Researcher: The target is a DUF7793 domain-containing protein from Bacteroidota, and the binder is a nanobody.

Target sequence: MARTKINEKWVDKNNILWIKVIEGVHIDLPSLIEDASVNLQLTKGKKVLALYDARAFFTITEEARDYVRSGILNKTRIATAVVTNKLGIRIIVNFMNRFKKPKTPLKMFGNEKEALYWLKNQ

Starting nanobody: QVQLQESGGGLVQSGGSLRLSCAASRNISPNSGLGWYRQAPGNQRELVASILLDELPVYVDSVKGRFTISRDIAENTVYLQMNSLNPEDTAVYYCKGVELPRGKFETYWGKGTQVTVSS

Here is the predicted structure of the unmutated complex.
């Protein structure tokens, strides 16, 4: 298990990278870059399946949000599952996945079990 | 502990170019993140550019299109090509690295190199 300023992270027995947002953090671009470097070192530079647990409360700068939206982090992923408490966001992402294909699959879920099941079938 | 050594700073006219180099004292993982930060007098140290591996760069808006970050993994060196320099780019430029020895990430900084852009 490794911990950055913004996330706890580990690779499980199925080679899934888990990224758990730390409760109450403020995410800026420098912290995201450091976090991404730790991810690559944990996965030895290989593309991985990732489970992103975003259920914690956090704030994020506009610059950091733009970095995430750029898709640069997705180049390090086979597929990404995002776990969130917000049903509305899940609906929007699932709708977009049905009609648009990003370079790597990304899907939102309301719980870990569904996210893991989906990741294991990718 | 890794030591980072910056070089290539100096005095240059507005509109000119400089190339900064940052050499590591030992092999660093090709998966490490490396980047350039700068600090002008009276300001906090700020990100300029960073690169993951040798192919995934990011730049702050004020330098996009003018600066290029690159990395030579075999030489354990990261570069910052700075074109179309202006006086607002005047700062001490620092190299920063991130490594994950034994599951705990650590950051390390170079000592910095002065860049001065005259009008």
């Amino acid at each position: 298990m490794a911990r950055t300023k913004i996330n706890e992270k580990w690779v499980d027995k199925n080679n899934i990278l888990w990224i758990k947002v730390i409760e109450g953090v403020h995410i800026d671009l420098p912290s995201l870059i450091e976090d991404a470097s730790v991810n690559l070192q944990l996965t030895k530079g290989k593309k991985v399946l990732a489970l992103y647990d975003a259920r914690a409360f956090f704030t994020i700068t506009e610059e950091a949000r733009d970095y995430v939206r750029s898709g640069i982090l997705n180049k390090t992923r086979i597929a990404t599952a995002v776990v969130t408490n917000k049903l509305g966001i899940r609906i929007i992402v699932n709708f977009m996945n049905r009609f648009k294909k990003p370079k790597t699959p990304l899907k939102m879920f309301g719980n870990e079990k569904e996210a893991l099941y989906w990741l294991k079938n990718q | 502990q890794v030591q980072l050594q910056e070089s290539g700073g100096g005095l240059v006219q507005s509109g000119g170019s400089l190339r900064l180099s940052c050499a590591a004292s030992r092999n660093i993982s090709p998966n490490s993140g490396l980047g350039w930060y700068r600090q002008a007098p009276g300001n906090q140290r700020e990100l300029v550019a960073s690169i993951l591996l040798d192919e995934l760069p990011v730049y702050v808006d004020s330098v996009k299109g003018r600066f290029t970050i690159s990395r030579d993994i075999a030489e354990n060196t990261v570069y910052l090509q700075m074109n179309s320099l202006n006086p607002e780019d005047t700062a001490v430029y620092y190299c920063k690295g991130v490594e994950l020895p034994r599951g705990k990430f650590e950051t390390y900084w170079g000592k910095g190199t002065q860049v001065t852009v005259s009008s």

Where is the site?

Modeller: It is mostly helical. Target L29, I33, V38 and L40 offer nonpolar surface around the polar E34, S37 and Q41, with Y67 and I72 alongside. Every structure and outcome here is computed, and none is measured. Numbering runs sequentially along each chain, without an antibody scheme. Residues belong to the nanobody unless marked as the target's, and each variant is built on the best design so far, the template.

Researcher: What happens with G33E in CDR1 and L52I in CDR2?

Modeller: The G33 backbone hydrogen-bonds to target S37, and L52 lies against target S37 and L40. Predicted binding is much weaker. No reliable arrangement of the complex emerges, and this pair alone cannot assign blame.

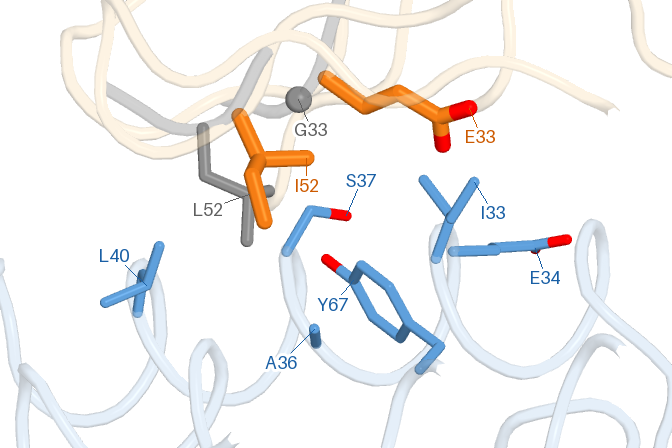
G33E and L52I, with old side chains gray, new ones orange and target residues, including I33, E34 and S37, blue. The close-ups each come from a single predicted structure, whose polar contacts are dashed; the discussion ignores those that don't recur across predictions.

Researcher: And L52I alone?

Modeller: Changing that leucine beside target S37 and L40 is expected to hurt. The binding geometry becomes uncertain. Isoleucine branches closer to the backbone, which may fit poorly in this template.

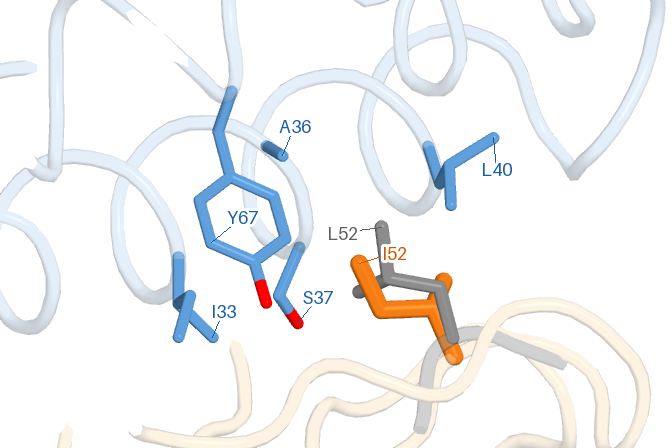
L52I beside target I33, A36, S37 and L40.

Researcher: What about E55I in CDR2?

Modeller: E55 has no consistent contact with the target. The mutation is predicted to be very harmful, leaving the nanobody without a clear placement. Contacts do not explain this, though the loop may need a polar residue facing water.

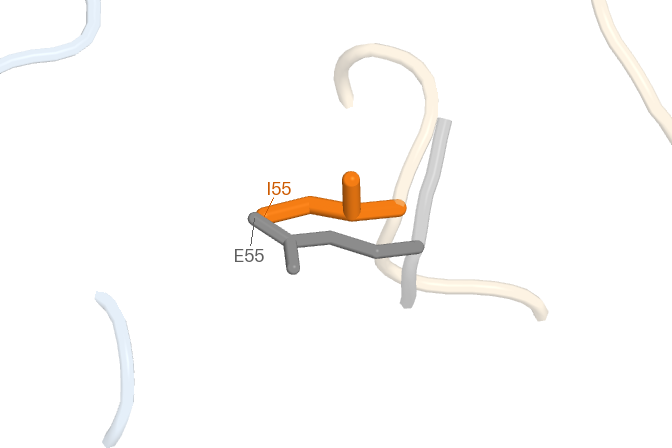
E55I, with no target residue near enough to draw.

Researcher: Suppose E55I comes with V58N.

Modeller: V58, also in CDR2, rests against target I33 and Y67. The pair is expected to hurt badly. There is no dependable structure to inspect, and since E55I alone does comparable damage, the share of V58N is unknown.

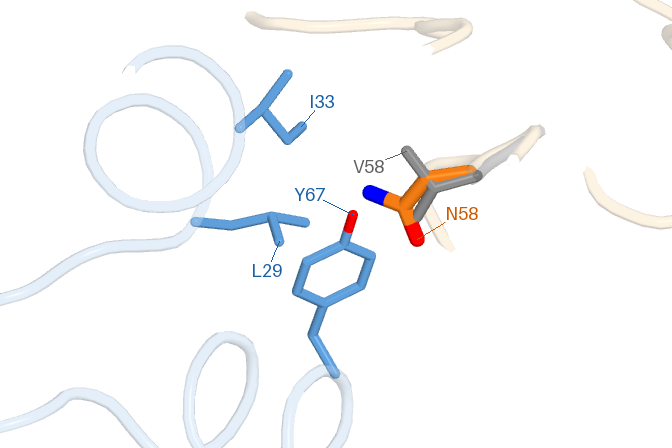
V58N overlaid on the template's pose, near target L29, I33 and Y67.

Researcher: How does L52I fare with T107S in CDR3?

Modeller: L52 meets target S37 and L40, while T107 only grazes target E34. Predicted binding is far weaker, a larger drop than with L52I alone. T107S may add to the cost, but the complex is too uncertain to show how.

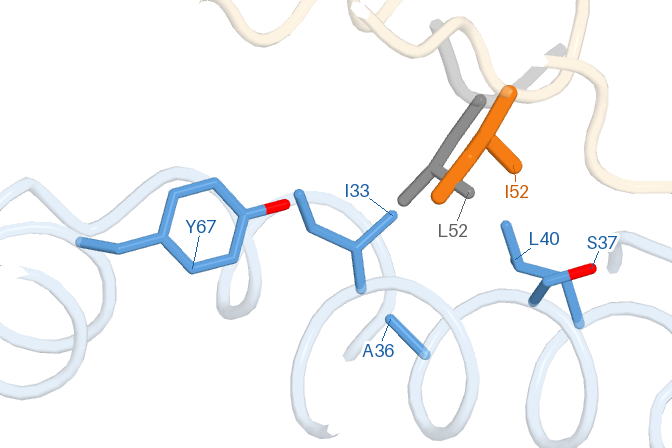
L52I among target I33, S37, L40 and Y67.

Researcher: What does G33E do by itself?

Modeller: Glycine contributes its backbone hydrogen bond to target S37. Replacing it is predicted to be harmless but no improvement, so the starting design remains the template. E33 keeps that bond, and both it and L52 gain contact with target I33. However, framework L47 loses target I33 and V98 loses target S37, so gains and losses may cancel.

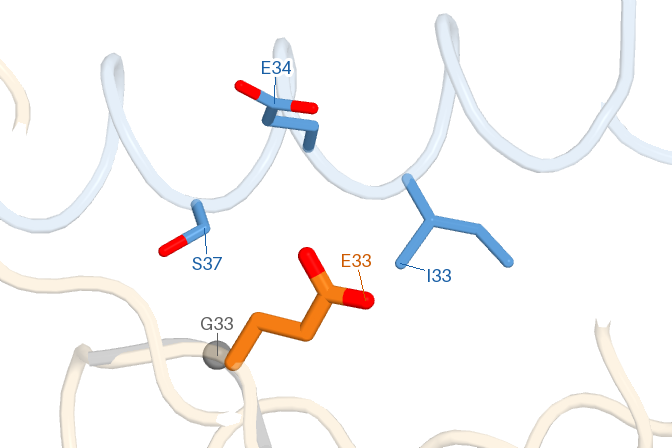
G33E near target I33, E34 and S37.

Researcher: And G33E together with F105V in CDR3?

Modeller: G33 bonds to target S37, and F105 touches target T4 and V38. This pair is expected to help, and it becomes the template. V105 retains only target V38, while E33 keeps its backbone bond and meets target I33, despite the like charge of nearby target E34.

New hydrogen bonds link N31 to target S37 and S32 to target Q41, and Y37 reaches target P30. Some packing goes, including L52 against target L40. Since G33E alone is neutral, F105V seems to make the difference, at least alongside E33. A smaller side chain may let CDR1 settle against the helix.

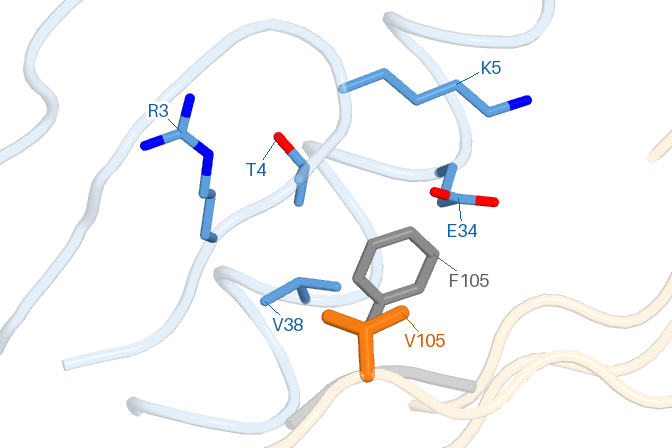
F105V with target T4, E34 and V38 nearby.

Researcher: On that template, what about G103V?

Modeller: This CDR3 glycine just brushes target M1 and A2. Valine is predicted to be very harmful. No trustworthy pose results, perhaps because the loop needs a backbone turn that glycine makes easily and valine resists.

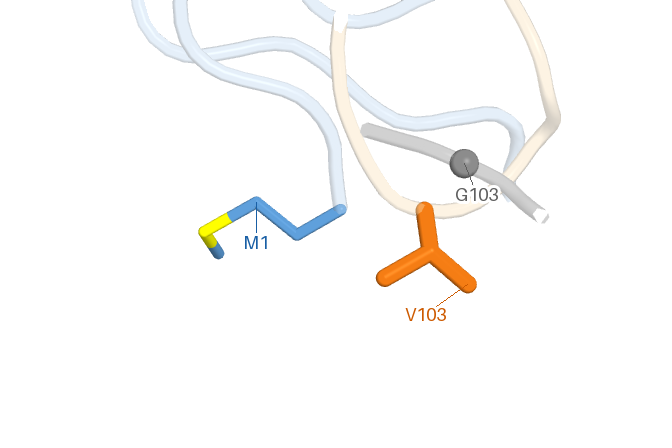
G103V overlaid on the template's pose, near target M1.

Researcher: What comes of V58N with T107S?

Modeller: V58 now sits among target L29, I33 and Y67, and T107 skims target E34. Predicted binding is weaker. S107 gains a hydrogen bond to target E34, but N58 keeps only target Y67, and the hydrogen bonds from N31 and S32 disappear. The new bond apparently cannot offset these losses.

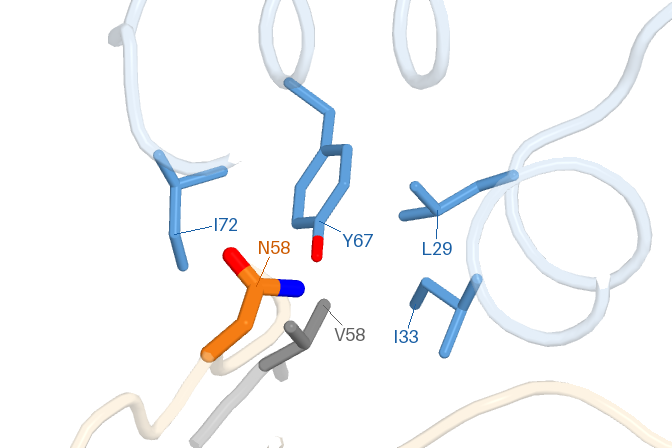
V58N near target L29, I33, Y67 and I72.

Researcher: And V58N without T107S?

Modeller: Replacing just the valine against target L29, I33 and Y67 is also expected to hurt. Asparagine again holds only the tyrosine, and S32 loses its bond to target Q41. A polar amide is probably a poor partner for this greasy patch.

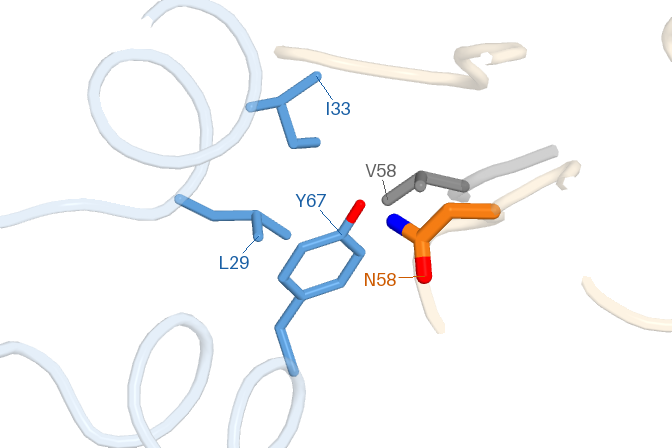
V58N facing target L29, I33 and Y67.

Researcher: What about S32G with L100E?

Modeller: S32 in CDR1 hydrogen-bonds to target Q41. L100 in CDR3 nestles against target V38, Q41 and L42, with a backbone hydrogen bond to that glutamine. The variant is predicted to be very harmful, and its placement is unresolved. Removing a hydroxyl and pushing charge onto nonpolar surface could both contribute.

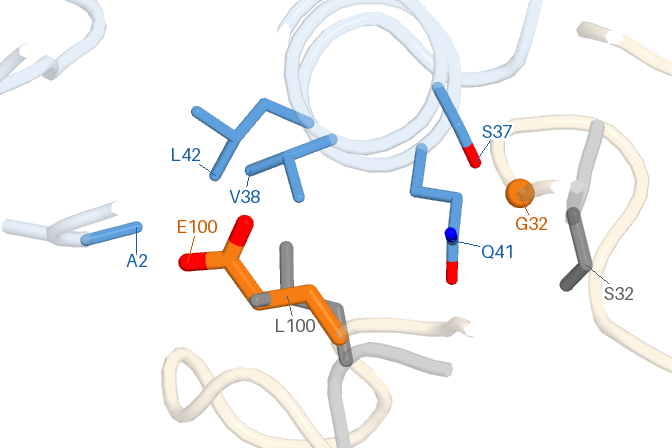
S32G and L100E overlaid on the template's pose, near target V38, Q41 and L42.

Researcher: How about K96N and V98H in CDR3?

Modeller: K96 forms a salt bridge with target E34. V98 touches that glutamate and makes a backbone hydrogen bond to target Q41. Predicted binding is much weaker, with no credible pose. Asparagine cannot supply the positive charge and histidine may crowd the helix, but neither effect is isolated.

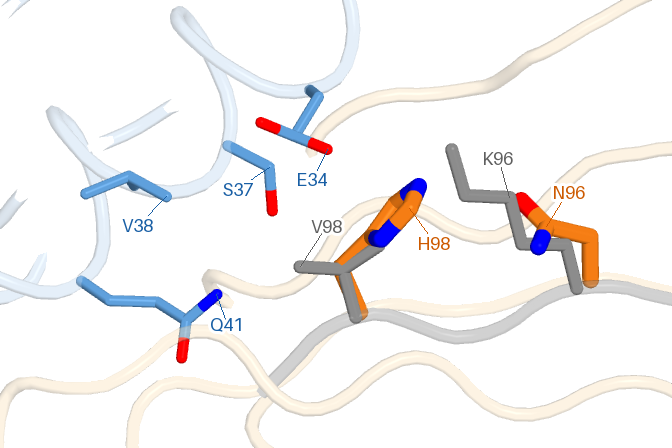
K96N and V98H beside target E34, S37, V38 and Q41.

Researcher: What does L52V do?

Modeller: In this template, L52 contacts target I33 and S37. Predicted binding is essentially unchanged, and the template stays. Valine touches target S37 and L40, seemingly trading one nonpolar contact for another.

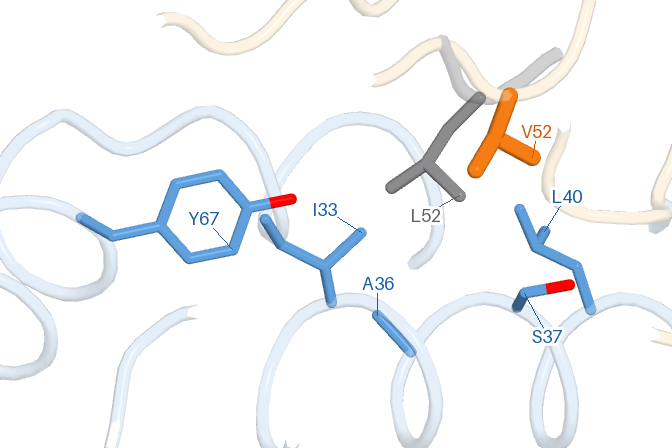
L52V near target I33, S37 and L40.

Researcher: And L100N?

Modeller: This replaces the leucine lying over target V38, Q41 and L42. It is expected to hurt greatly. The new contacts cannot be read reliably, but asparagine is smaller and polar, which suggests that this spot needs nonpolar bulk.

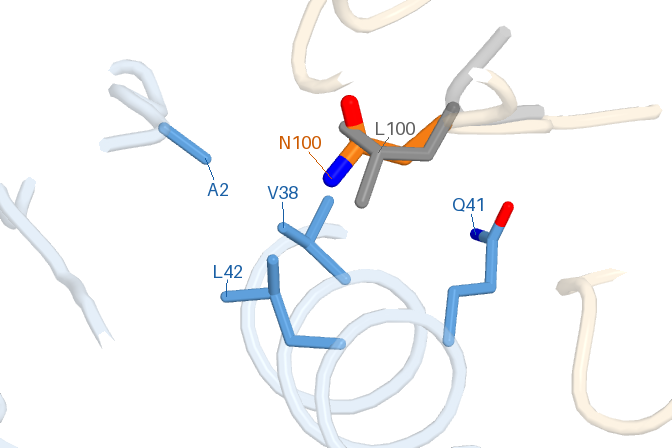
L100N near target A2, V38, Q41 and L42.

Researcher: What if E33Y is paired with G103V?

Modeller: E33 touches target I33 and bonds to target S37 near target E34, while G103 lightly meets the target's first two residues. The pair is predicted to be very harmful, and no clear complex emerges. G103V alone is similarly costly, so this says little about tyrosine.

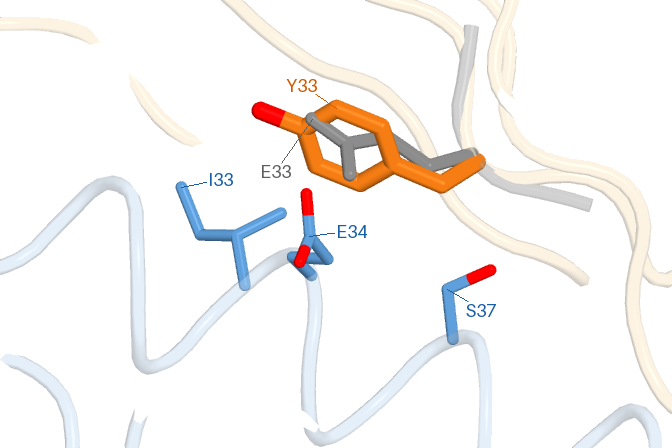
E33Y overlaid on the template's pose, near target I33, E34 and S37.

Researcher: And N31S with L100N?

Modeller: N31 in CDR1 contacts target L40 and Q41 and has a backbone hydrogen bond to target S37. L100 covers target V38, Q41 and L42. Predicted binding is weaker than the template's. S31 keeps only target L40, and N100 retains its backbone bond but loses target L42, consistent with a need for leucine's nonpolar reach. The drop is smaller than with L100N alone, for no reason the contacts make clear.

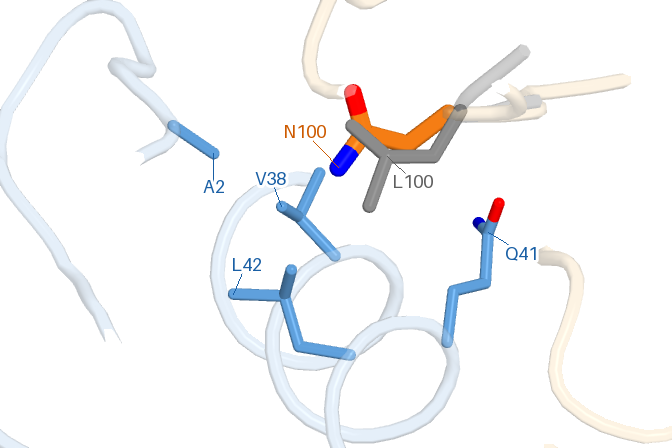
L100N beside target V38, Q41 and L42.

Researcher: What about L52I on the present template?

Modeller: L52 lies against target I33 and S37. Here predicted binding is much stronger, and the variant becomes the template. I52 keeps both contacts and adds target A36. Backbone hydrogen bonds appear between P57 and target Y67 and between framework D61 and target E63, although L53 leaves target L40.

The same mutation is predicted to be harmful in the starting design. G33E and F105V may shift the nanobody enough for isoleucine's branch to fit against the helix.

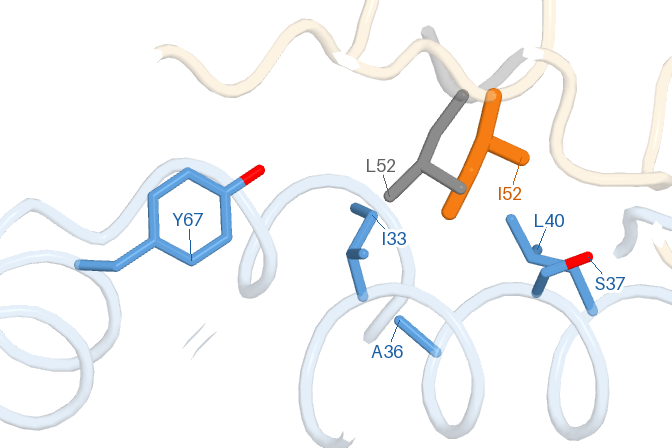
L52I with target I33, A36, S37 and Y67.

Researcher: What does P57I do from there?

Modeller: P57 in CDR2 makes that backbone hydrogen bond to target Y67. The mutation is expected to hurt. I57 has only glancing contact with target Y67 and I72, and Y59 bonds to the tyrosine instead. Proline's rigidity may help hold this stretch in shape.

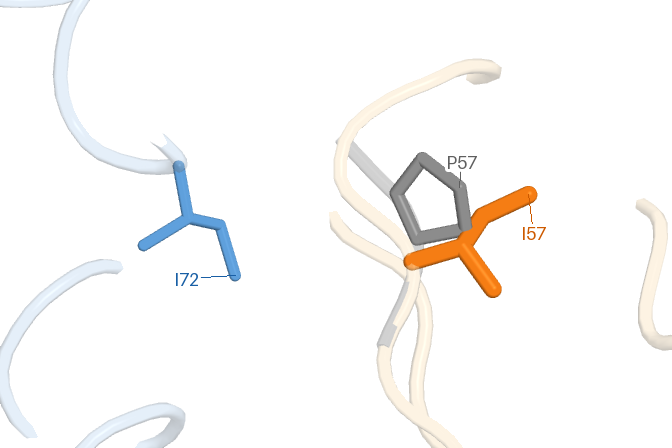
P57I near target I72.

Researcher: Which design comes out best overall?

Modeller: The one carrying G33E, L52I and F105V. Its predicted binding is far stronger than the starting design's, and its interface is modelled with confidence.

Final nanobody: QVQLQESGGGLVQSGGSLRLSCAASRNISPNSELGWYRQAPGNQRELVASIILDELPVYVDSVKGRFTISRDIAENTVYLQMNSLNPEDTAVYYCKGVELPRGKVETYWGKGTQVTVSS

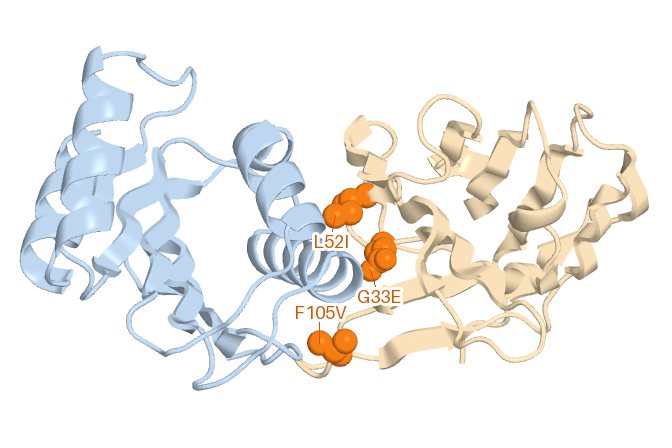
The whole final complex, with the target pale blue, the nanobody pale orange and the G33E, L52I and F105V side chains as orange spheres.

Researcher: So what does this target want from a binder?

Modeller: The predictions favor aliphatic side chains along its helix: V58 against target L29, I33 and neighbouring Y67, I52 against target I33 and A36, L100 over target V38 and L42, and a compact V105 beside target V38. The preference for I52 appears only with E33 and V105 both present. Polar contacts complete the interface, with CDR1 hydrogen-bonding to target S37 and Q41, the CDR3 backbone bonding to target Q41, and K96 pairing with target E34.

They disfavor polar replacements at 58 and 100, and changing K96 and V98 together to asparagine and histidine. They also favor keeping E55, P57 and G103, where branched nonpolar replacements are expected to hurt even though the original residues do little packing against the target.